Nanobody design against the RNA-binding protein Hfq

The target is the bacterial RNA-binding protein Hfq: MQDPFLNTLRREKVPVTVFLVNGIKLQGVITSFDNYCLLLKNSVTQLVFKHAISTVMPSRNIHTGDEHHRDERPAPRSESSAPKDKE

The starting nanobody, numbered sequentially along its chain, is: DVQLVESGGGSVQAGGSLRLSCAASGKTFSLYVMGWFRQAPGKEREGVAAGTRSGAVKYYADSVKGRFTVSLDNAENTVYLQMNSLKPEDTALYYCAAWGPGSLRTVGTEGADYWGQGTQVTVSS

Backbone model:
């Protein structure tokens, strides 16, 4: 399954905050991903299972341009990035 | 139930190479990531390398990047670690490790869902 949201974040090297279901947050740039995992890089590198992820929050506004991919979750704080549905 | 069995450890001079293997048996359908940790005497156990069954996502510790390569053989449920340009500081007990697709453990900063018993690698100068 292709994920245009994650692919845009990887391609444009957008810094993200990844909120885990256990309450921990991780920060970095997504450098690769597959159906179950993503690789998050900053000063350290981490392989993160998508099952453990609650939310992926971009640091800036992004536009995927692809329709019907609804991988958006509002952050608990104010921010400028909100994925948009497009047809 | 998953069992992980390592092989390929041994002694080598600095600059040399070794290839570690780890075969998984049992409920291997529950595994998605396989990899390696290591622990030197007096040090904390650290993640070394790991890869997903798809081959698209691979983790490496900074200390081994460019020298070590992880690969998975899905048909044999086996993970390999090719270790080149070995240094004395690579001397450690190397543990095979594995994670299921529903794991909550982050590779690189946390442990694994399944562990082998370890194989010794000794690099002499």
């Amino acid at each position: 399954m292709q994920d245009p949201f994650l692919n845009t974040l990887r391609r444009e090297k957008v810094p993200v905050t990844v909120f885990l279901v256990n309450g921990i947050k991780l920060q970095g740039v997504i450098t690769s991903f597959d159906n179950y995992c993503l690789l998050l890089k900053n000063s350290v590198t981490q392989l993160v299972f998508k099952h453990a992820i609650s939310t992926v929050m971009p640091s800036r506004n992004i536009h995927t341009g692809d329709e019907h991919h609804r991988d958006e979750r509002p952050a608990p704080r104010s921010e400028s990035s909100a994925p948009k549905d497009k047809e | 139930d998953v069992q992980l069995v390592e092989s390929g450890g041994g002694s080598v001079q600095a600059g040399g190479s070794l290839r570690l293997s780890c075969a998984a048996s049992g409920k291997t359908f529950s595994l998605y990531v396989m990899g390696w940790f290591r622990q030197a005497p007096g040090k904390e156990r650290e993640g070394v390398a790991a890869g997903t069954r798809s081959g698209a996502v691979k983790y490496y510790a900074d200390s081994v990047k460019g020298r070590f390569t992880v690969s998975l053989d899905n048909a044999e449920n086996t993970v390999y670690l090719q270790m080149n340009s070995l240094k004395p500081e690579d001397t450690a007990l190397y543990y095979c490790a594995a994670w299921g697709p529903g794991s909550l453990r982050t590779v690189g900063t946390e442990g694994a869902d399944y562990w082998g018993q370890g194989t010794q690698v000794t690099v002499s100068s």

All structures and binding outcomes described here are computational predictions, not experimental measurements.

The first candidate carries Thr52Val in the binder's CDR2 and Pro101Val in its CDR3, and it is strongly disfavored by the calculation. In the starting design, Thr52 hydrogen-bonds to Hfq Asp34 and rests against Hfq Cys37, while Pro101 lies on Hfq Tyr36. Valine has threonine's shape but lacks its hydroxyl, so a lost hydrogen bond is a plausible cause, although the mutant cannot be placed reliably on the target. The starting design remains the template, the best design so far and the basis for the next mutations.

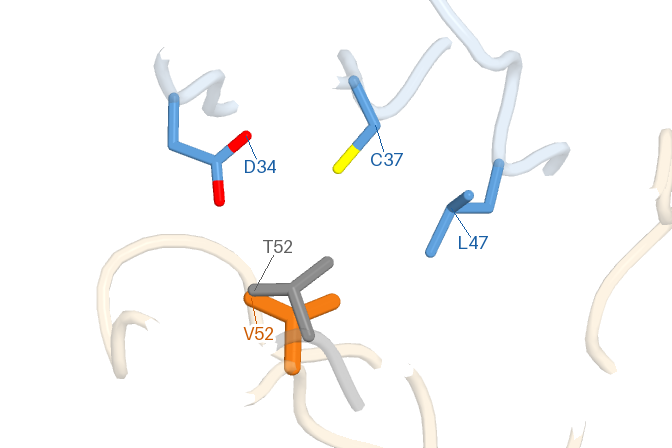
Thr52Val is shown near Hfq Asp34, Cys37 and Leu47, with the old side chain gray, the new one orange and the target residues blue. In every panel, a dashed line is a polar contact in that particular model; some don't hold up in repeat predictions, and the text doesn't count them.

Ala56Ser and Val57Tyr in CDR2, with Gly100Asn in CDR3, are predicted to be very damaging. Ala56 and Gly100 only graze the target, but Val57 nestles among Hfq Ser32, Phe33, Asp34, Leu39 and Leu47. Tyrosine may be too large for that space, though there is no dependable model of the mutant complex to confirm it.

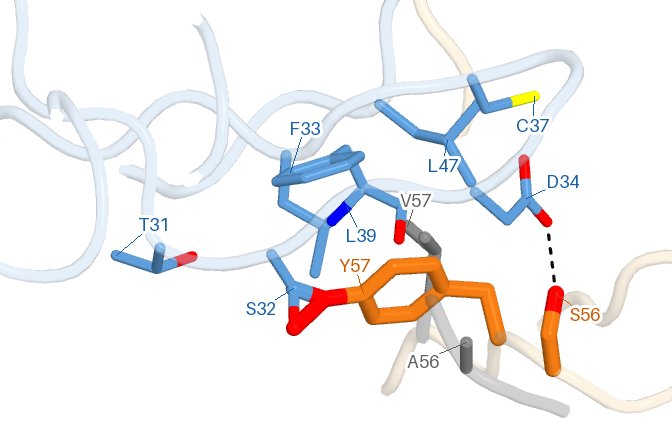
Val57Tyr and Ala56Ser are shown with Hfq Ser32, Phe33, Asp34, Leu39 and Leu47.

The next candidate combines Ala56Arg with the CDR3 mutations Trp99Met and Gly108Phe, and the calculation favors it. Arg56 reaches Hfq Asp34, bringing a positive charge near an acidic side chain, and Met99 keeps tryptophan's contact with Hfq Phe49. Where Gly108 hardly met the target, Phe108 lies against Hfq Leu47 and forms a backbone hydrogen bond with it. Binder Asp62 also gains a salt bridge to Hfq Lys41, while binder Leu104 leaves Hfq His51. No single mutation can take the credit, and all three enter the template.

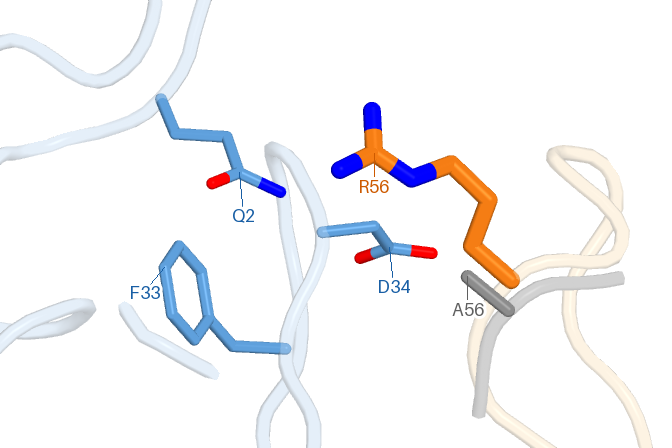
Ala56Arg is shown beside Hfq Gln2, Phe33 and Asp34.

Phe29Ser in CDR1 and Leu104Lys in CDR3 are together predicted to be helpful. Neither position holds a steady contact with Hfq before or after, so direct contacts do not explain the gain. Both exchange a hydrophobic side chain for a polar one, which may suit positions away from the target. Elsewhere, binder Val57 gains Hfq Cys37, binder Tyr59 gains Hfq Leu47, and framework Lys65 hydrogen-bonds to Hfq Thr45, while the Asp62 salt bridge disappears. Both mutations are carried forward.

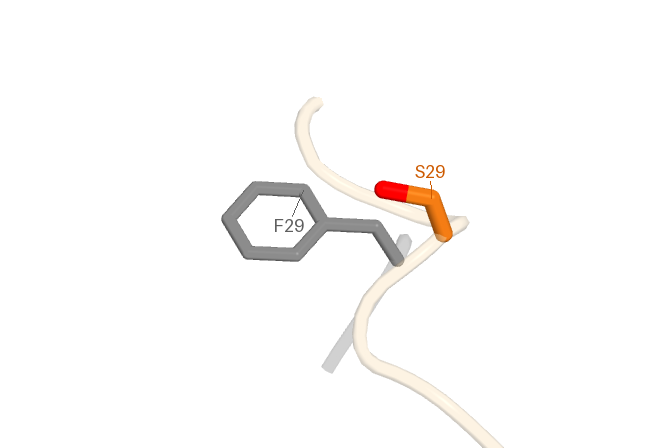
Phe29Ser is shown with no Hfq residue near enough to draw.

Pairing Lys58Thr in CDR2 with Gly100Pro is predicted to be harmless, with no clear gain. Binder position 58 only brushes Hfq Leu39, and position 100 only brushes Hfq Phe49, with either the old or the new residue. Such marginal contacts fit a neutral result, and the template is unchanged.

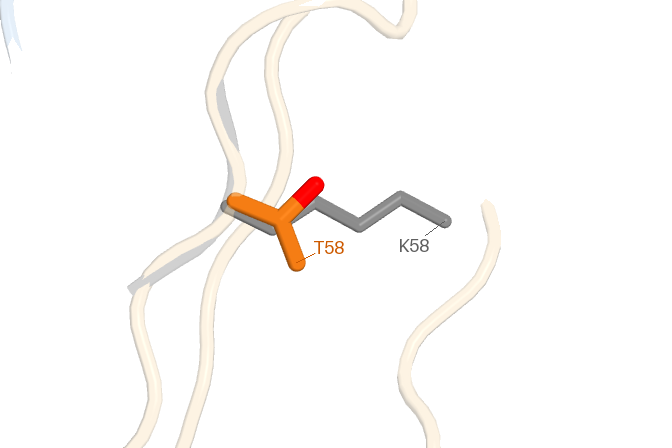
Lys58Thr is shown with no target residue within drawing range.

Arg56Ala and Met99Trp restore two starting residues, and the pair is predicted to be harmful. Binder position 56 makes only glancing contacts in both models, and position 99 stays on Hfq Phe49. The clearer change is at Tyr32 in CDR1, which loses its hydrogen bond to Hfq Asp34 and its packing against that residue and Hfq Cys37. The cost may therefore be indirect, and Arg56 and Met99 stay.

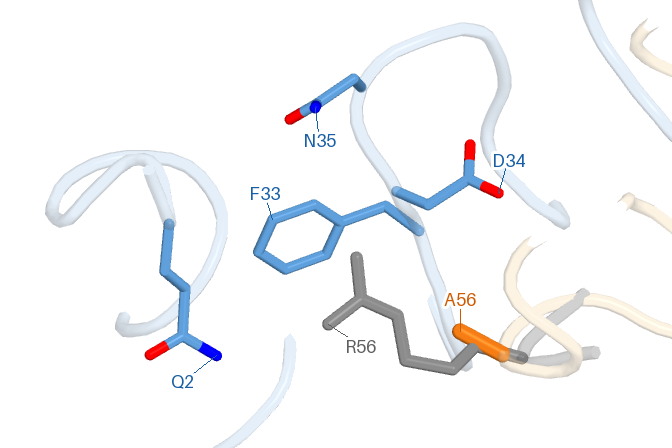
Arg56Ala is shown with Hfq Gln2, Phe33, Asp34 and Asn35.

A candidate with Val57Tyr and the CDR3 mutation Val107Met is strongly disfavored by the calculation. In the template, Val57 fits against the Hfq patch around Phe33, Leu39 and Leu47, and Val107 touches Hfq Val48. No trustworthy binding geometry emerges for the mutant. The same happened with the earlier Tyr57 candidate, which points toward crowding at binder position 57 without clearing Met107.

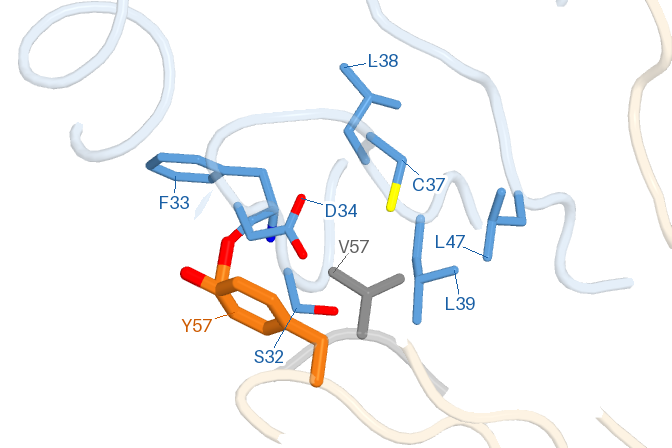
Val57Tyr is shown among Hfq Ser32, Phe33, Asp34, Cys37, Leu39 and Leu47.

Met99Phe with Phe108Glu is predicted to be highly damaging. Phe99 still meets Hfq Phe49. Glu108 hydrogen-bonds to Hfq Gln46 but gives up the backbone bond to Hfq Leu47, which passes to binder Val107, and binder Ser103 loses its backbone bond to Hfq His51. A charged residue beside the hydrophobic Leu47 may shift how CDR3 lies along the target strand. Neither mutation is kept.

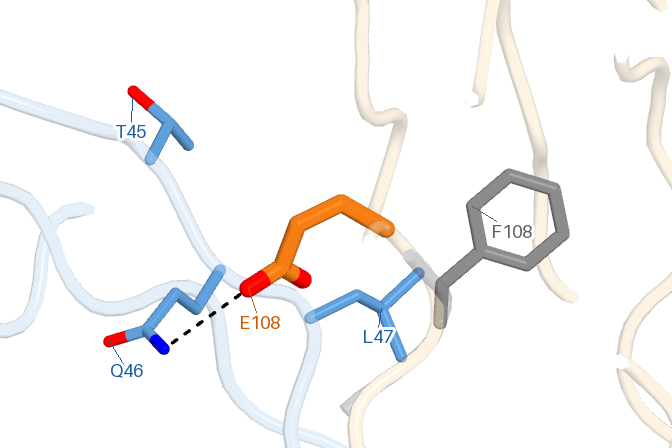
Phe108Glu is shown with Hfq Thr45, Gln46 and Leu47, with the old binder laid onto the new pose.

When Met99Trp is combined with Gly100Pro, the calculation disfavors the result. Trp99 keeps the contact with Hfq Phe49, but Pro100 has no steady partner, binder Pro101 comes off Hfq Tyr36, and binder Lys65 loses its bond to Hfq Thr45. Because Pro100 was tolerated alongside Thr58, the bulky tryptophan is the likelier cause. The template stands.

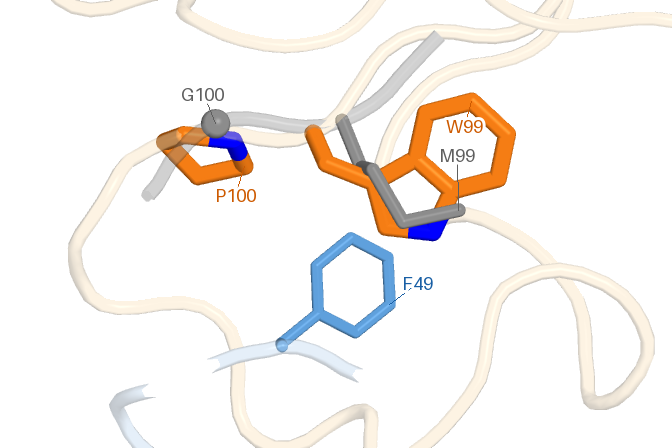
Met99Trp and Gly100Pro are shown next to Hfq Phe49.

The CDR1 mutations Tyr32Asn and Val33Ile are predicted to be harmful. Tyr32 hydrogen-bonds to Hfq Asp34 and lies across Hfq Asp34, Tyr36 and Cys37, whereas the shorter Asn32 retains only Tyr36. Ile33 touches Hfq Phe49 just as valine does. Losing tyrosine's reach and ring seems the better explanation, and the pair is set aside.

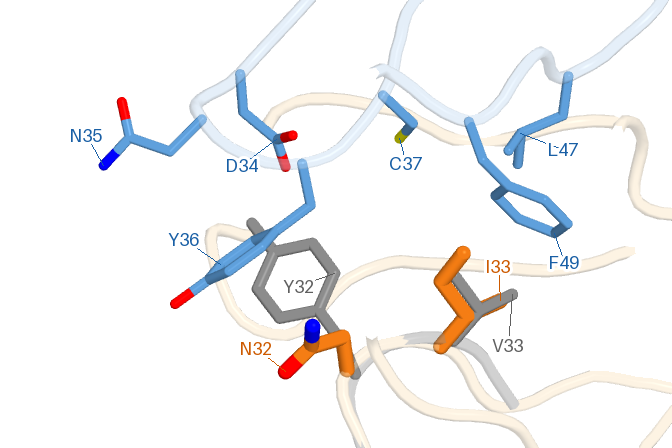
Tyr32Asn and Val33Ile are shown with Hfq Asp34, Tyr36, Cys37 and Phe49.

Ser54Arg in CDR2 and Ser103Gln in CDR3 give a candidate that the calculation strongly disfavors. Ser54 hydrogen-bonds to Hfq Asp34, but Arg54 finds no lasting contact despite its complementary charge. Gln103 keeps the backbone bond to Hfq His51, adds another hydrogen bond to it and touches Hfq Phe49. The lost serine bond probably outweighs these additions, and neither mutation is adopted.

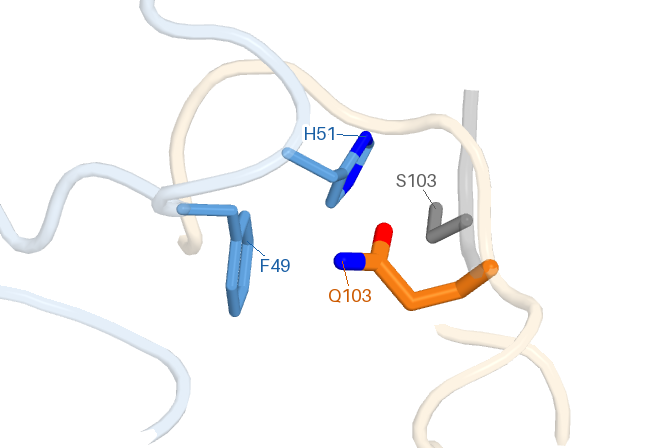
Ser103Gln is shown beside Hfq Phe49 and His51.

Thr52Leu together with Phe108Trp is predicted to be very harmful. Leu52 touches Hfq Cys37 and Leu47 but cannot hydrogen-bond to Hfq Asp34, and binder Tyr32 also leaves that aspartate, turning to Hfq Phe49 and His51. Trp108 preserves the backbone bond to Leu47 and adds packing against Leu47 and Phe49. Disruption around Asp34 is thus the more apparent cause, and the template is retained.

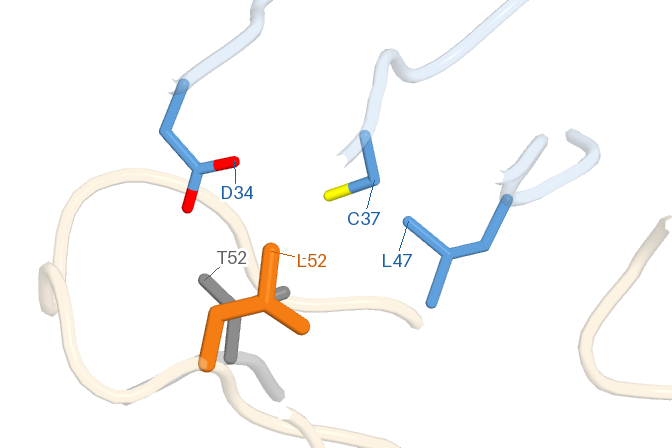
Thr52Leu is shown with Hfq Asp34, Cys37 and Leu47.

For Tyr32Arg with Phe108Val, the prediction is again one of severe damage. Like asparagine before it, Arg32 holds only Hfq Tyr36 and makes no bond to Hfq Asp34, so positive charge appears to be no substitute for tyrosine's fit. Val108 keeps the backbone bond to Hfq Leu47 and rests against it, though its smaller side chain could share the blame. Both mutations are dropped.

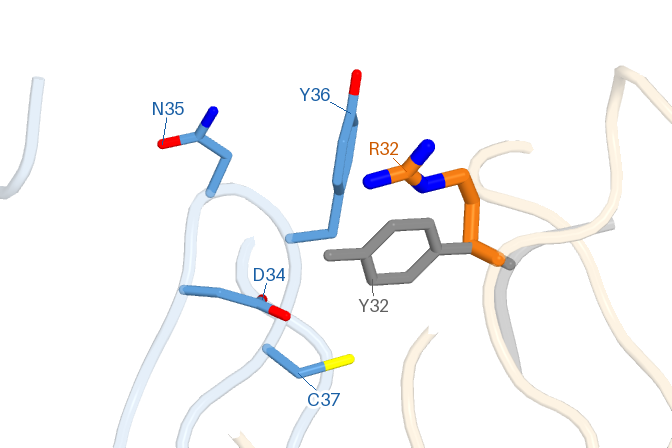
Tyr32Arg is shown with Hfq Asp34, Asn35, Tyr36 and Cys37.

Met99Leu with Gly100Pro is predicted to be advantageous. Leu99 sits against Hfq Phe49, which Pro100 only skims, while binder Ser103 gains contact with that ring and binder Tyr59 with Hfq Gln46. This candidate differs from the Trp99 and Pro100 candidate only at position 99, so the calculation prefers leucine to tryptophan there. A compact aliphatic side chain may fit Phe49 without disturbing its neighbors. Proline may stiffen the loop, but its own contribution is not isolated. Both mutations join the template.

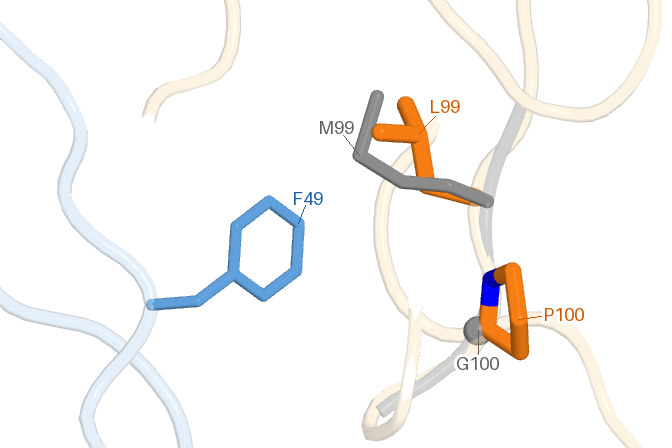
Met99Leu and Gly100Pro are shown at Hfq Phe49, with the old binder superimposed on the new pose.

A candidate bearing Tyr32Leu, Val57Tyr and the CDR3 mutation Arg105Leu is heavily disfavored by the calculation. Arg105 lies only at the fringe of Hfq Phe49, His51 and Ala52, whereas Tyr32 and Val57 are central to the binder's interface. The mutant has no reliable placement, but leucine cannot supply tyrosine's hydrogen bond to Hfq Asp34, and Tyr57 may again be crowded. The template does not change.

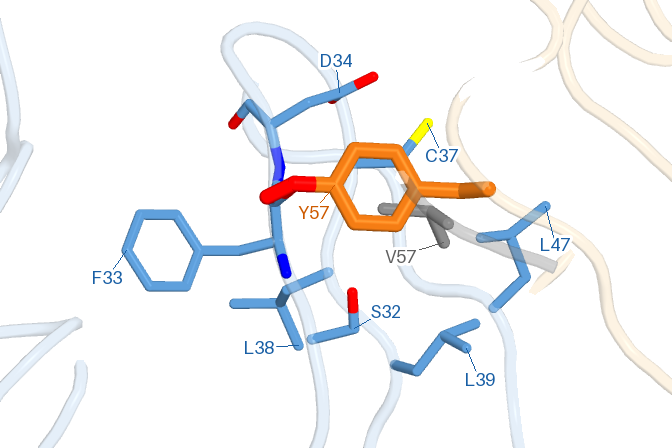
Val57Tyr is shown against Hfq Phe33, Asp34, Cys37, Leu39 and Leu47.

Val57Pro and Tyr59His, both in CDR2, are predicted to be damaging. Pro57 keeps Hfq Phe33, Asp34 and Leu47 but loses Hfq Ser32, Cys37 and Leu39. His59 stays on Leu47 and hydrogen-bonds to the backbone of Hfq Thr45, in place of tyrosine's broader packing along Hfq Thr45 and Gln46. Binder Arg56 also slips off Asp34. Thinner coverage of this surface probably accounts for the loss, and the pair is not kept.

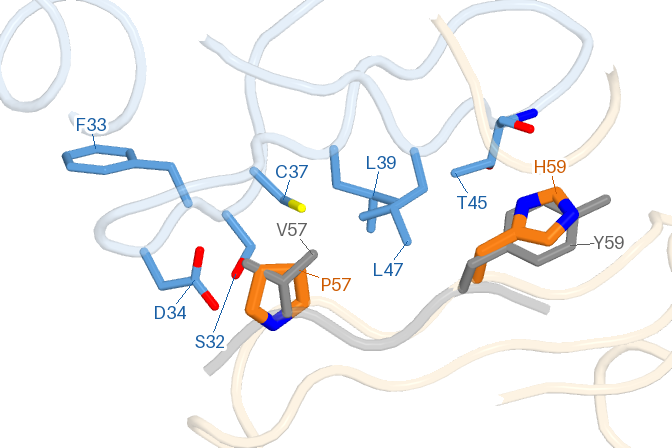
Val57Pro and Tyr59His are shown with Hfq Phe33, Asp34, Leu39, Thr45 and Leu47.

Thr52Lys with Arg56Ile is strongly disfavored by the calculation. Lys52 touches Hfq Asp34 and Tyr36 without reproducing threonine's hydrogen bond, and Ile56 loses arginine's contact with Asp34. Binder Ser54 also loses its bond to the aspartate, and binder Tyr32 its packing on Hfq Asp34 and Cys37. The long lysine may unsettle this closely fitted group, although removing Arg56 could contribute. The template is unchanged.

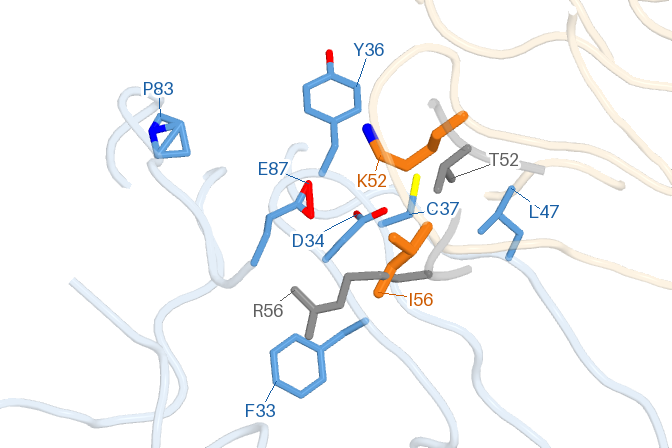
Arg56Ile and Thr52Lys are shown with Hfq Phe33, Asp34, Tyr36, Cys37 and Leu47.

The best design overall carries Phe29Ser, Ala56Arg, Trp99Leu, Gly100Pro, Leu104Lys and Gly108Phe. The calculation favors it strongly over the start and models its interface with confidence.

Its sequence is: DVQLVESGGGSVQAGGSLRLSCAASGKTSSLYVMGWFRQAPGKEREGVAAGTRSGRVKYYADSVKGRFTVSLDNAENTVYLQMNSLKPEDTALYYCAALPPGSKRTVFTEGADYWGQGTQVTVSS

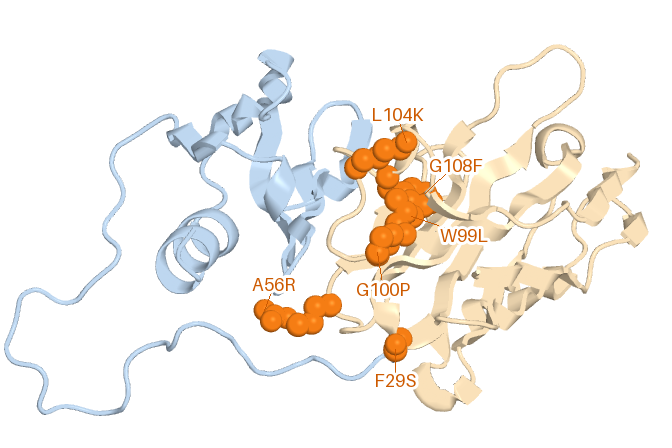
The whole final complex is shown with Hfq pale blue, the binder pale orange and the side chains that differ from the start as orange spheres.

The predictions favor a binder that surrounds Hfq Asp34 with hydroxyl groups, supplied here by Tyr32, Thr52 and Ser54, with Arg56 alongside. Every candidate that replaces one of those three is disfavored, though always with another mutation present. They also favor a small, branched hydrophobic residue at binder position 57, against Hfq Phe33, Leu39 and Leu47, with binder Tyr59 covering Hfq Thr45 to Leu47.

In CDR3, the preferred arrangement puts Leu99 on Hfq Phe49, followed by Pro100, with Pro101 on Hfq Tyr36. Binder Thr106 and Phe108 pair through their backbones with Hfq Phe49 and Leu47, and polar residues are favored as a pair at binder positions 29 and 104, outside the steady contacts. On the binder, the predictions argue against tyrosine at 57, tryptophan at 99, and trading the hydroxyls around the target's aspartate for hydrophobic or long, positively charged side chains. They also suggest keeping Phe108, since candidates with glutamate, tryptophan or valine there all fare much worse, although each carries a second mutation.